The target is a RelE/ParE family toxin from a type II toxin-antitoxin system of Dyadobacter. The site is a largely helical surface, where a hydrophobic patch lies beside lysines and a serine-rich loop.

Target sequence: MARINWSEEARQDLDTIFLRLNSESLSYSKKWINDVFSKIELLEKFPNMGRTVPETRLTSIREILVGKYRVIYNVAKNNVIEIMAIRHSLRPLSEF

The starting binder is an antibody Fv: VH: EVQLVQSGAEVKKPGESLKISCKGSGYSFDYGALGWVRQMPGKGLEWMGLIFIFLDFAEYSPSFQGQVTISADKSITTAYLQWSSLKASDTAMYYCARPRYPGSEGGESWGQGTLVTVSS VL: DIVMTQTPLSSPVTLGQPASISCRSSQSLLDFDGVTLLSWLQQRPGQPPRLLIYEVSNRVSGVPDRFSGSGAGTDFTLKISRVEAEDVGVYYCMQSLHDPDTFGGGTKVEIK

The predicted pose of the binder on its target:
Amino acid sequence: MARINWSEEARQDLDTIFLRLNSESLSYSKKWINDVFSKIELLEKFPNMGRTVPETRLTSIREILVGKYRVIYNVAKNNVIEIMAIRHSLRPLSEF
Amino acid sequence: EVQLVQSGAEVKKPGESLKISCKGSGYSFDYGALGWVRQMPGKGLEWMGLIFIFLDFAEYSPSFQGQVTISADKSITTAYLQWSSLKASDTAMYYCARPRYPGSEGGESWGQGTLVTVSS
Amino acid sequence: DIVMTQTPLSSPVTLGQPASISCRSSQSLLDFDGVTLLSWLQQRPGQPPRLLIYEVSNRVSGVPDRFSGSGAGTDFTLKISRVEAEDVGVYYCMQSLHDPDTFGGGTKVEIK
């Protein structure tokens, strides 16, 4: 199973998004955060389950969707998955 | 399997501090949340709050805000409930619980309980 | 806080007979995704609580089918079709939609 490494940016993204969702709906924020972690655990078993991110032209950069958010990750060497960023699905990665 | 094992019973005096523990095993502790529930003698269940472990973010029921501290140590997969100054009214059974989230099949787990007795 | 009102407070039942427990919430427990966040817990004497029913009517794996939950909105019911000796204990409804989570006052099921 692959090892998960969270970048500082991704960790800050997670915290910011959770707090925003929690302020709007306590039930939804709890569901969303659990869905994030459930899918991250699946990545440990299936590193390539996410789709490639077209903007990067790199097959190692992939994304999974959780609610309206894209979890951007890199399938790195040595059986490591790097969680790079979490972005709202309506934002293009031109800023990335 | 998922297990939550709590620290042993405590007998304390008013004004003393106390930290009780809940050790989780059999699941990804860092990605979990752990809640605390009070049951006063002969009474029902009261939700105290929870901690989202990965975020190190504790959320408290209003009546417990400022009365207790909920924390965790990821390195030993343990959550804590702490009082800085116990009162006789803190005498109760305390449970830790791993909550179920919406849309998942069962999977809520409960610790065996920690009896805290505060008497002068 | 959301008030969860259970009735009756005590339900003495003859072995093999049904028991019915009512739970009423002060607000709707329906979330944005159409899921109703009402659970039923069982606490046997001297034991921690355990989850029986989640999302109104879904039995946790290993819970006997004599336990059933129903309801919508603010009114919910737990039924035990044929009470057995092992069913003695206190039953709580719990809501997890509104912060903070809250429990009903409990219904003691006992054999008469």
């Amino acid at each position: 199973m692959a090892r998960i490494n969270w970048s500082e940016e991704a960790r800050q993204d997670l915290d910011t998004i959770f707090l925003r969702l929690n302020s709007e709906s306590l039930s939804y924020s709890k569901k969303w955060i659990n869905d994030v972690f459930s899918k991250i655990e699946l990545l440990e078993k299936f590193p390539n389950m996410g789709r490639t991110v077209p903007e990067t032209r790199l097959t190692s950069i992939r994304e999974i969707l959780v609610g309206k958010y894209r979890v951007i990750y890199n399938v790195a060497k040595n059986n490591v998955i790097e969680i790079m960023a979490i972005r709202h699905s309506l934002r293009p990665l031109s800023e990335f | 399997e998922v297990q939550l094992v709590q620290s042993g019973a405590e007998v304390k005096k008013p004004g003393e501090s106390l930290k009780i523990s809940c050790k989780g095993s059999g699941y990804s502790f860092d990605y979990g949340a752990l809640g605390w529930v009070r049951q006063m003698p002969g009474k029902g269940l009261e939700w105290m709050g929870l901690i989202f472990i990965f975020l190190d973010f504790a959320e408290y029921s209003p009546s417990f805000q400022g009365q207790v501290t909920i924390s965790a140590d990821k390195s030993i997969t343990t959550a804590y409930l702490q009082w800085s100054s116990l009162k006789a009214s803190d005498t109760a059974m305390y449970y830790c619980a791993r909550p179920r989230y919406p849309g998942s099949e069962g999977g809520e787990s409960w610790g065996q309980g920690t009896l805290v007795t505060v008497s002068s | 806080d959301i008030v969860m009102t259970q009735t009756p407070l005590s339900s003495p039942v003859t072995l093999g007979q049904p028991a019915s427990i009512s739970c009423r919430s002060s607000q709707s427990l329906l979330d944005f995704d159409g899921v109703t966040l009402l659970s039923w817990l069982q606490q046997r004497p001297g034991q921690p609580p355990r989850l029986l029913i989640y999302e109104v009517s879904n039995r946790v794996s290993g819970v006997p089918d004599r336990f059933s939950g129903s309801g919508a909105g603010t009114d919910f019911t737990l039924k035990i079709s044929r009470v057995e000796a092992e069913d003695v204990g206190v039953y709580y409804c719990m809501q997890s939609l509104h912060d903070p989570d809250t429990f009903g006052g409990g219904t003691k099921v006992e054999i008469k």

All structures and binding effects here are inferred by computation, not observed in experiments. Binder residues carry HC or LC for the heavy or light chain, numbered sequentially along each, and residues without that prefix are the target's. Each mutant is built on, and compared with, the best design so far, called the parent.

## Mutant 1: HC S28N and LC V56A/D101Y

HC S28 hydrogen-bonds to E41, LC D101 forms a salt bridge with K30, and LC V56 has no lasting contact. The mutant ranks higher and becomes the parent. HC N28 and LC Y101 only graze those partners, LC A56 stays unengaged, and HC F54 loses a backbone hydrogen bond with R11. The contacts do not explain the gain.

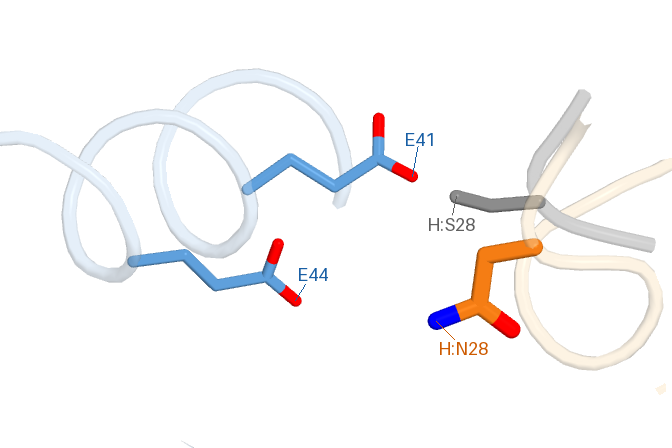
HC S28N near target E41 and E44, with the old side chain gray, the new one orange and target residues blue. Only one of the repeated predictions is pictured each time, with dashes for its possible hydrogen bonds; the text follows the consensus of the predictions, so the two can differ.

## Mutant 2: HC F57Y and LC D33N

HC F57 rests against F18 and L19, while LC D33 pairs with K31 but lies near the like-charged target D35. Predicted binding is about the same, so the parent stays. Tyrosine preserves the packing, and asparagine gives up the salt bridge, perhaps shedding attraction and repulsion in similar measure.

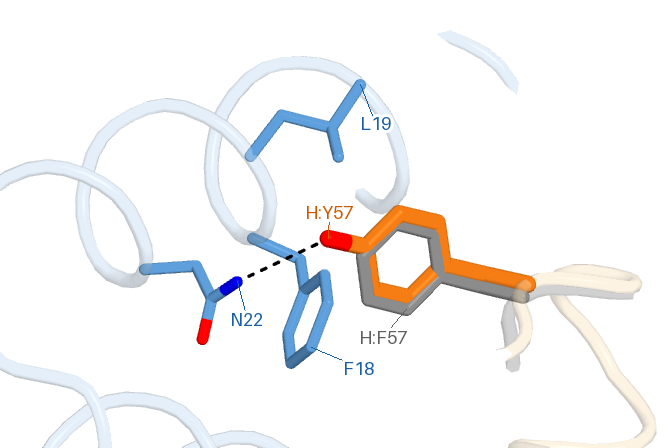
HC F57Y beside target F18, L19 and N22.

## Mutant 3: HC Y31T and LC F32R

HC Y31 hydrogen-bonds to W6 and nestles among W6, F37, I40 and E41. LC F32 lies against Y28 and K31. This is a far poorer predicted binder, with no reliable placement on the target. Threonine may be too small to replace the ring, and arginine may repel K31.

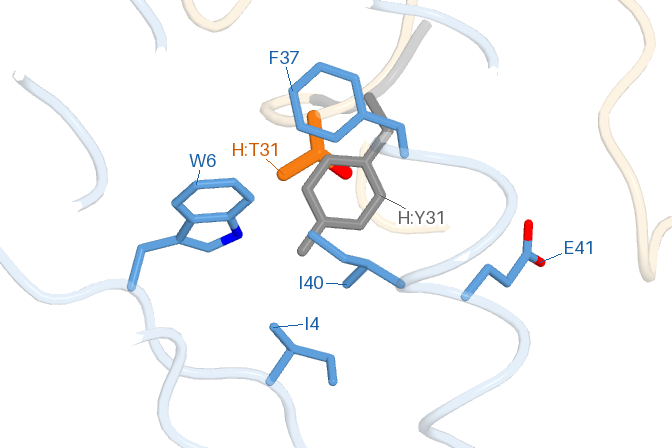
HC Y31T among target W6, F37, I40 and E41.

## Mutant 4: HC F52I/P102N and LC D33E/L97H

HC F52 contacts F18, K30 and I33, and LC D33 pairs with K31. HC P102 brushes target D35 and S38, as LC L97 does S27. The combination ranks higher and is carried forward.

HC I52 retains I33, HC L50 now meets K30, and LC H97 gains a backbone hydrogen bond with S27. LC E33 keeps the salt bridge, while HC N102 makes only light contact. The new bond or the repacking around K30 may help, but no edit is isolated.

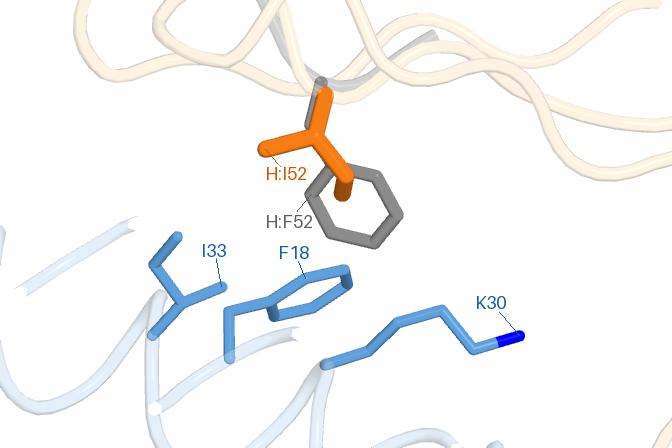
HC F52I beside target F18, K30 and I33.

## Mutant 5: HC R100L and LC V35D

Neither old residue touches the target consistently. The result is a better predicted binder and the new parent. HC L100 lies against K30 and N34 and makes a backbone hydrogen bond with N34, which HC Y101 stops packing against. LC D35 forms a salt bridge with K31, and LC E33 gains packing with Y28. Removing a positive charge and adding a negative one plausibly suits these lysines.

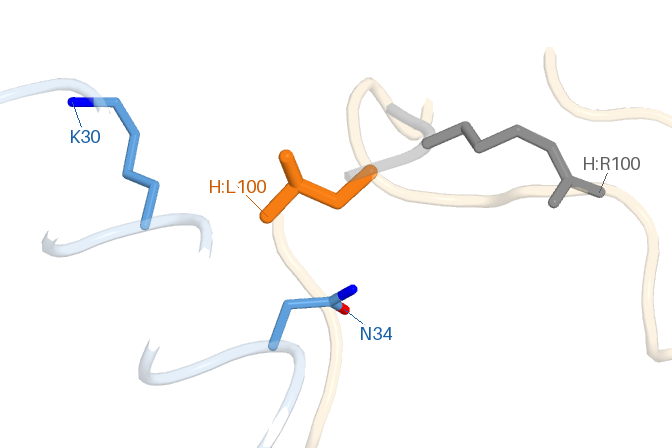
HC R100L beside target K30 and N34.

## Mutant 6: HC F57W and LC D31E

HC F57 covers F18, L19 and N22, and LC D31 pairs with K31. The mutant ranks far lower. Tryptophan loses L19, glutamate disengages, and HC L100 loses its hold on K30 and N34. Both edits preserve chemical class but add size, which may shift the fit of neighboring loops.

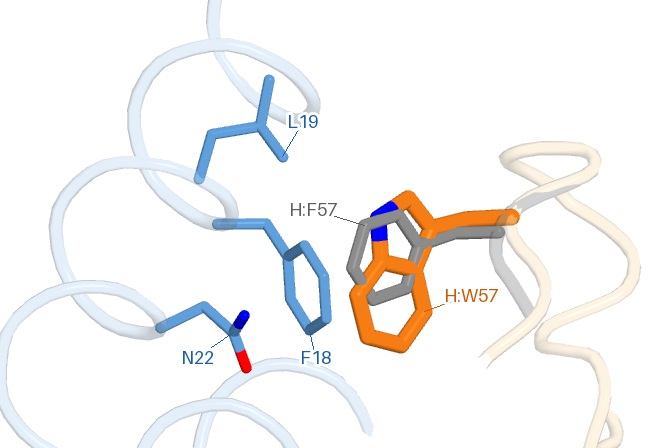
HC F57W beside target F18, L19 and N22.

## Mutant 7: HC N28S and LC D31S/E33P/D35P

HC N28 grazes E41. The acidic LC residues, all in CDR-L1, form salt bridges with K31, and LC E33 also hydrogen-bonds to Y28. The ranking falls steeply, and no dependable complex emerges. Stripping the charges around K31 is a likely cause, and the prolines may also distort the loop.

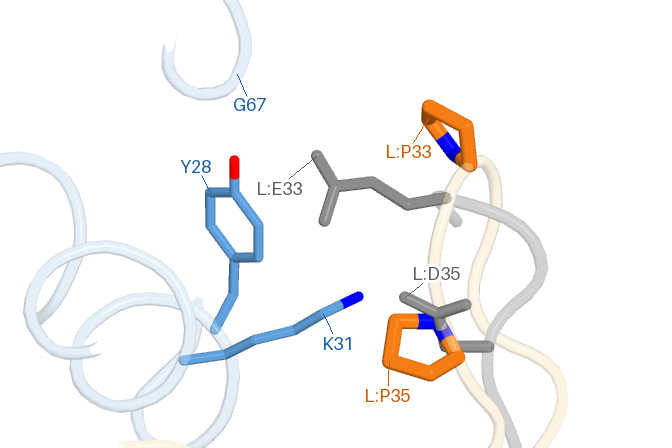
LC E33P/D35P overlaid on the parent's pose, near target Y28, K31 and G67.

## Mutant 8: HC F57S and LC D35W/S96T/D99L

HC F57 covers F18, L19 and N22, LC D35 pairs with K31, and LC S96 skims S27. LC D99 touches L26 and pairs with K30. A much poorer predicted binder results, its position uncertain. Losing an aromatic ring along with partners for both lysines probably removes too much.

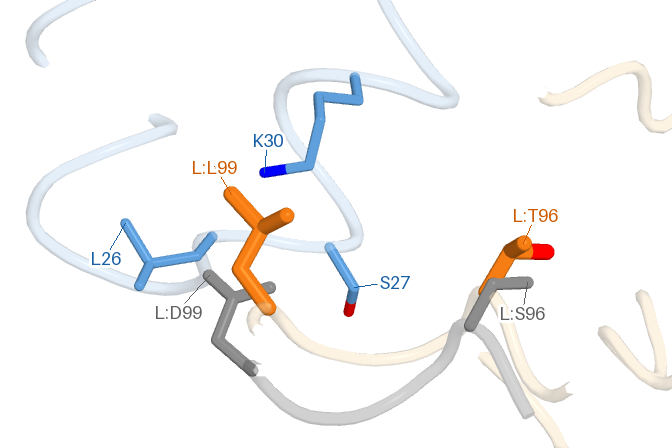
LC S96T/D99L overlaid on the parent's pose, near target L26, S27 and K30.

## Mutant 9: HC F57Y and LC F32I

HC F57 sits against F18, L19 and N22, and LC F32 against Y28. This pair ranks higher and becomes the parent. HC Y57 keeps F18 and L19 and hydrogen-bonds to N22, while LC I32 still meets Y28. Elsewhere, HC N102 bonds to S38 and LC H97 pairs backbone to backbone with S27, although some CDR-L3 packing is lost.

The added hydroxyl may help, but the same edit brought no net gain in mutant 2, so the companion edit or the changed parent probably matters.

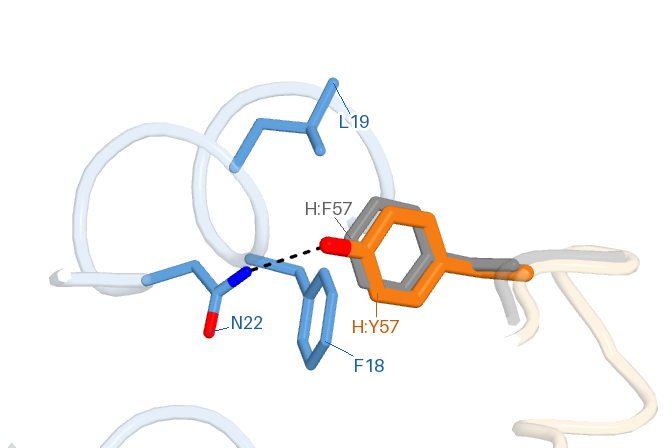
HC F57Y with target F18, L19 and N22.

## Mutant 10: HC E59D and LC Y101H

HC E59 forms a salt bridge with K30, and LC Y101 brushes S27 and K30. Predicted binding is far poorer. HC D59 keeps the bridge and LC H101 still brushes K30, but HC L100 lets go of K30 and N34. The shorter acid may hold the lysine in a different position, at a cost that contacts gained elsewhere do not repay.

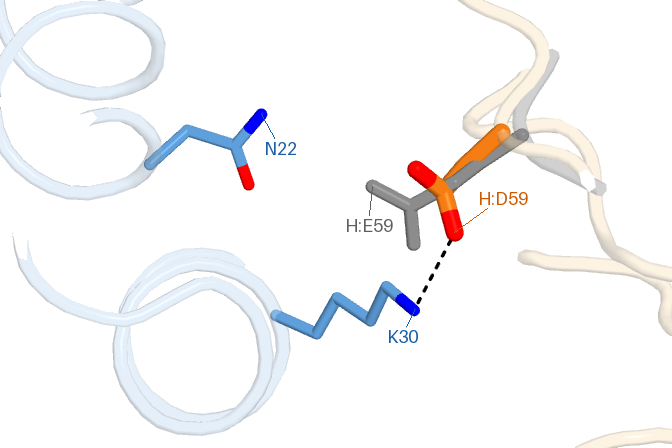
HC E59D near target N22 and K30.

## Mutant 11: HC P99F and LC H97L/H98E/D99N

HC P99 has no stable contact. The LC residues hydrogen-bond along the target loop at S25 and S27, and LC D99 also pairs with K30. The mutant ranks lower. Those bonds and the bridge vanish, HC F99 merely grazes N34, and HC I52 and HC L100 lose packing. Loosening CDR-L3 may unsettle the heavy chain too, though the added phenylalanine could contribute.

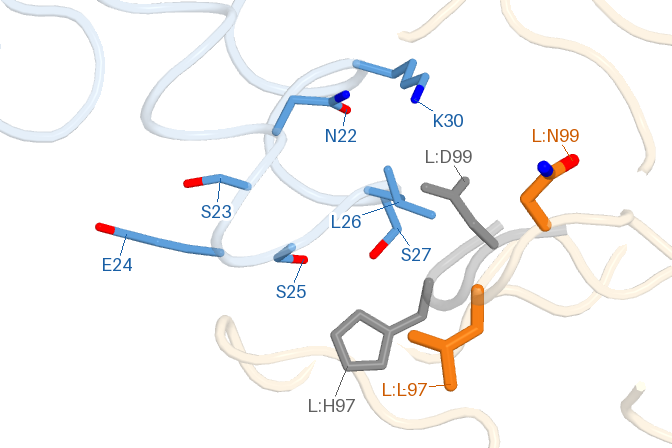
LC H97L/D99N beside target N22 through S27 and K30.

## Mutant 12: HC L55H and LC D99W

HC L55 sits among L14, D15, F18 and I33, while LC D99 engages S25, S27 and K30. This mutant ranks far lower and cannot be placed with confidence. Histidine is probably too polar for the hydrophobic patch, and bulky tryptophan cannot replace aspartate's charge.

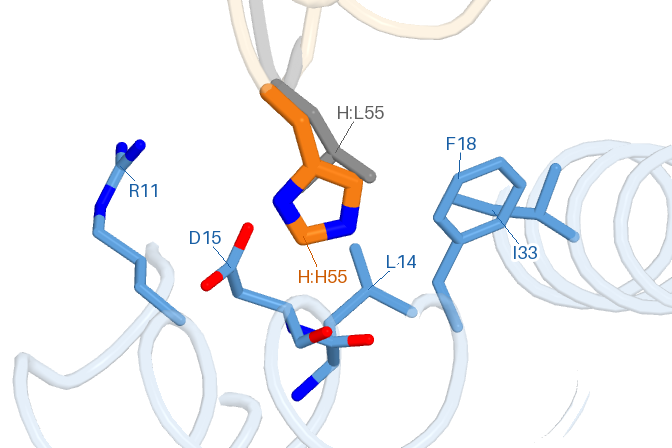
HC L55H overlaid on the parent's pose, among target L14, D15, F18 and I33.

## Mutant 13: HC Y31E and LC D31K

HC Y31 bonds to W6 and lies against F37, I40 and E41, and LC D31 pairs with K31. The edits give a far poorer predicted binder with no settled pose. Each would put like charges together, glutamate by E41 and lysine by K31, so repulsion likely compounds the loss of the ring.

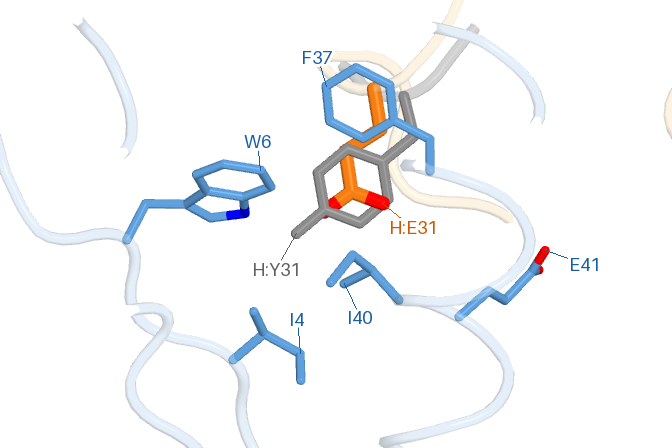
HC Y31E among target W6, F37, I40 and E41.

## Mutant 14: HC L100R/N102P and LC D99Y

HC L100 holds K30 and N34, HC N102 hydrogen-bonds to target D35 and S38, and LC D99 engages S25, S27 and K30. The mutant ranks much lower, leaving the binding geometry unresolved. Restoring arginine while removing an acid probably disfavors K30, and proline has no side-chain amide for hydrogen bonding.

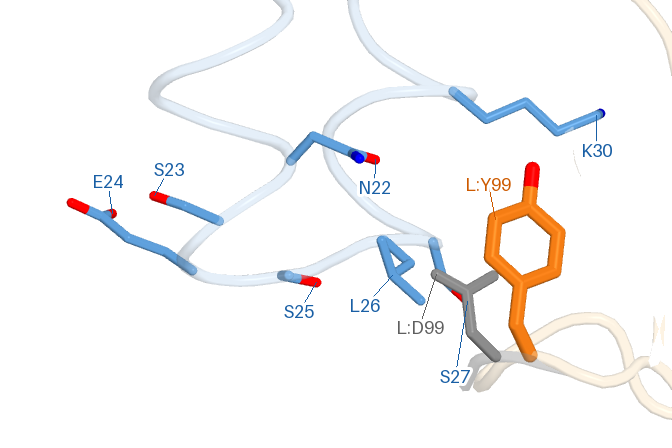
LC D99Y beside target N22 through S27 and K30.

## Mutant 15: HC Y31F/N102H and LC E33Y

HC Y31 hydrogen-bonds to W6, HC N102 to target D35 and S38, and LC E33 to Y28 while pairing with K31. The result is a much poorer predicted binder. Both new phenyl-type rings maintain packing, and HC H102 bonds to N34 and S38. However, the bonds to W6 and Y28 disappear, as do the salt bridges from LC E33 to K31 and HC E105 to K45. Packing alone seems insufficient.

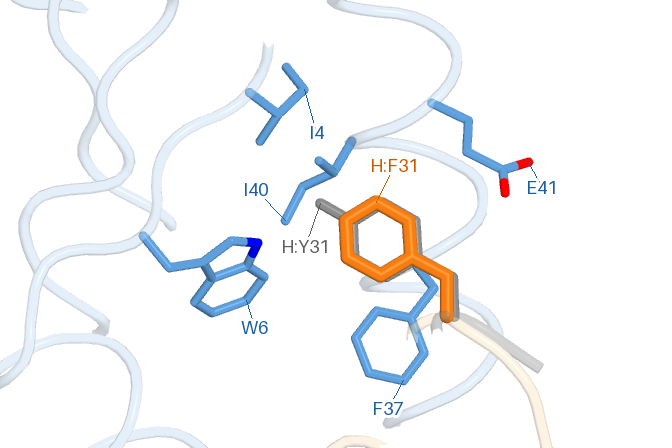
HC Y31F among target W6, F37, I40 and E41.

## Mutant 16: HC N102P and LC H97R

HC N102 bonds to target D35 and S38, and LC H97 to the backbone of S27. The pair ranks far below the parent. Arginine still bonds to S27, but proline disengages, the HC E105 bridge to K45 breaks, and LC H98 and LC D99 lose their bonds to S25. Both CDR3 loops may have shifted.

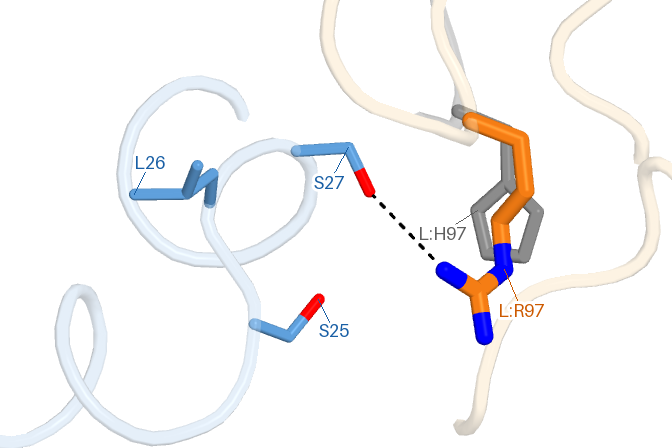
LC H97R beside target S25, L26 and S27.

## The resulting design

The best design is mutant 9, which ranks far above the start and has a confidently predicted interface. It carries HC S28N/F52I/F57Y/R100L/P102N and LC F32I/D33E/V35D/V56A/L97H/D101Y.

Its sequence: VH: EVQLVQSGAEVKKPGESLKISCKGSGYNFDYGALGWVRQMPGKGLEWMGLIIIFLDYAEYSPSFQGQVTISADKSITTAYLQWSSLKASDTAMYYCARPLYNGSEGGESWGQGTLVTVSS VL: DIVMTQTPLSSPVTLGQPASISCRSSQSLLDIEGDTLLSWLQQRPGQPPRLLIYEASNRVSGVPDRFSGSGAGTDFTLKISRVEAEDVGVYYCMQSHHDPYTFGGGTKVEIK

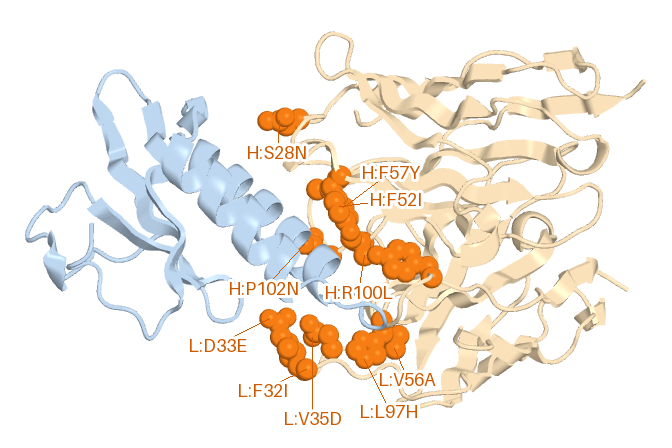
The whole complex, with the target pale blue, the binder pale orange and side chains changed from the start as orange spheres.

The predictions favor hydrophobic side chains at HC I52, HC F54 and HC L55, over the patch around L14, F18 and I33. Flanking them, HC Y31 and HC Y57 combine ring packing with hydrogen bonds to W6 and N22. In CDR-H3, uncharged HC L100 suits K30 and N34, and polar HC N102 suits target D35 and S38.

Acids are favored at the lysines: LC D31, LC E33 and LC D35 around K31, HC E59 and LC D99 at K30, and HC E105 at K45. LC H97 through LC D99 supply hydrogen bonds to S25 and S27, and LC I32 offers Y28 a nonpolar surface.

Because edits came in groups, individual blame is uncertain. Still, the predictions argue against stripping or reversing these acidic charges, putting small or polar residues on the hydrophobic patch, and replacing hydrogen-bonding loop residues with proline. Even swapping aspartate and glutamate deserves care, since reach appears to matter alongside charge.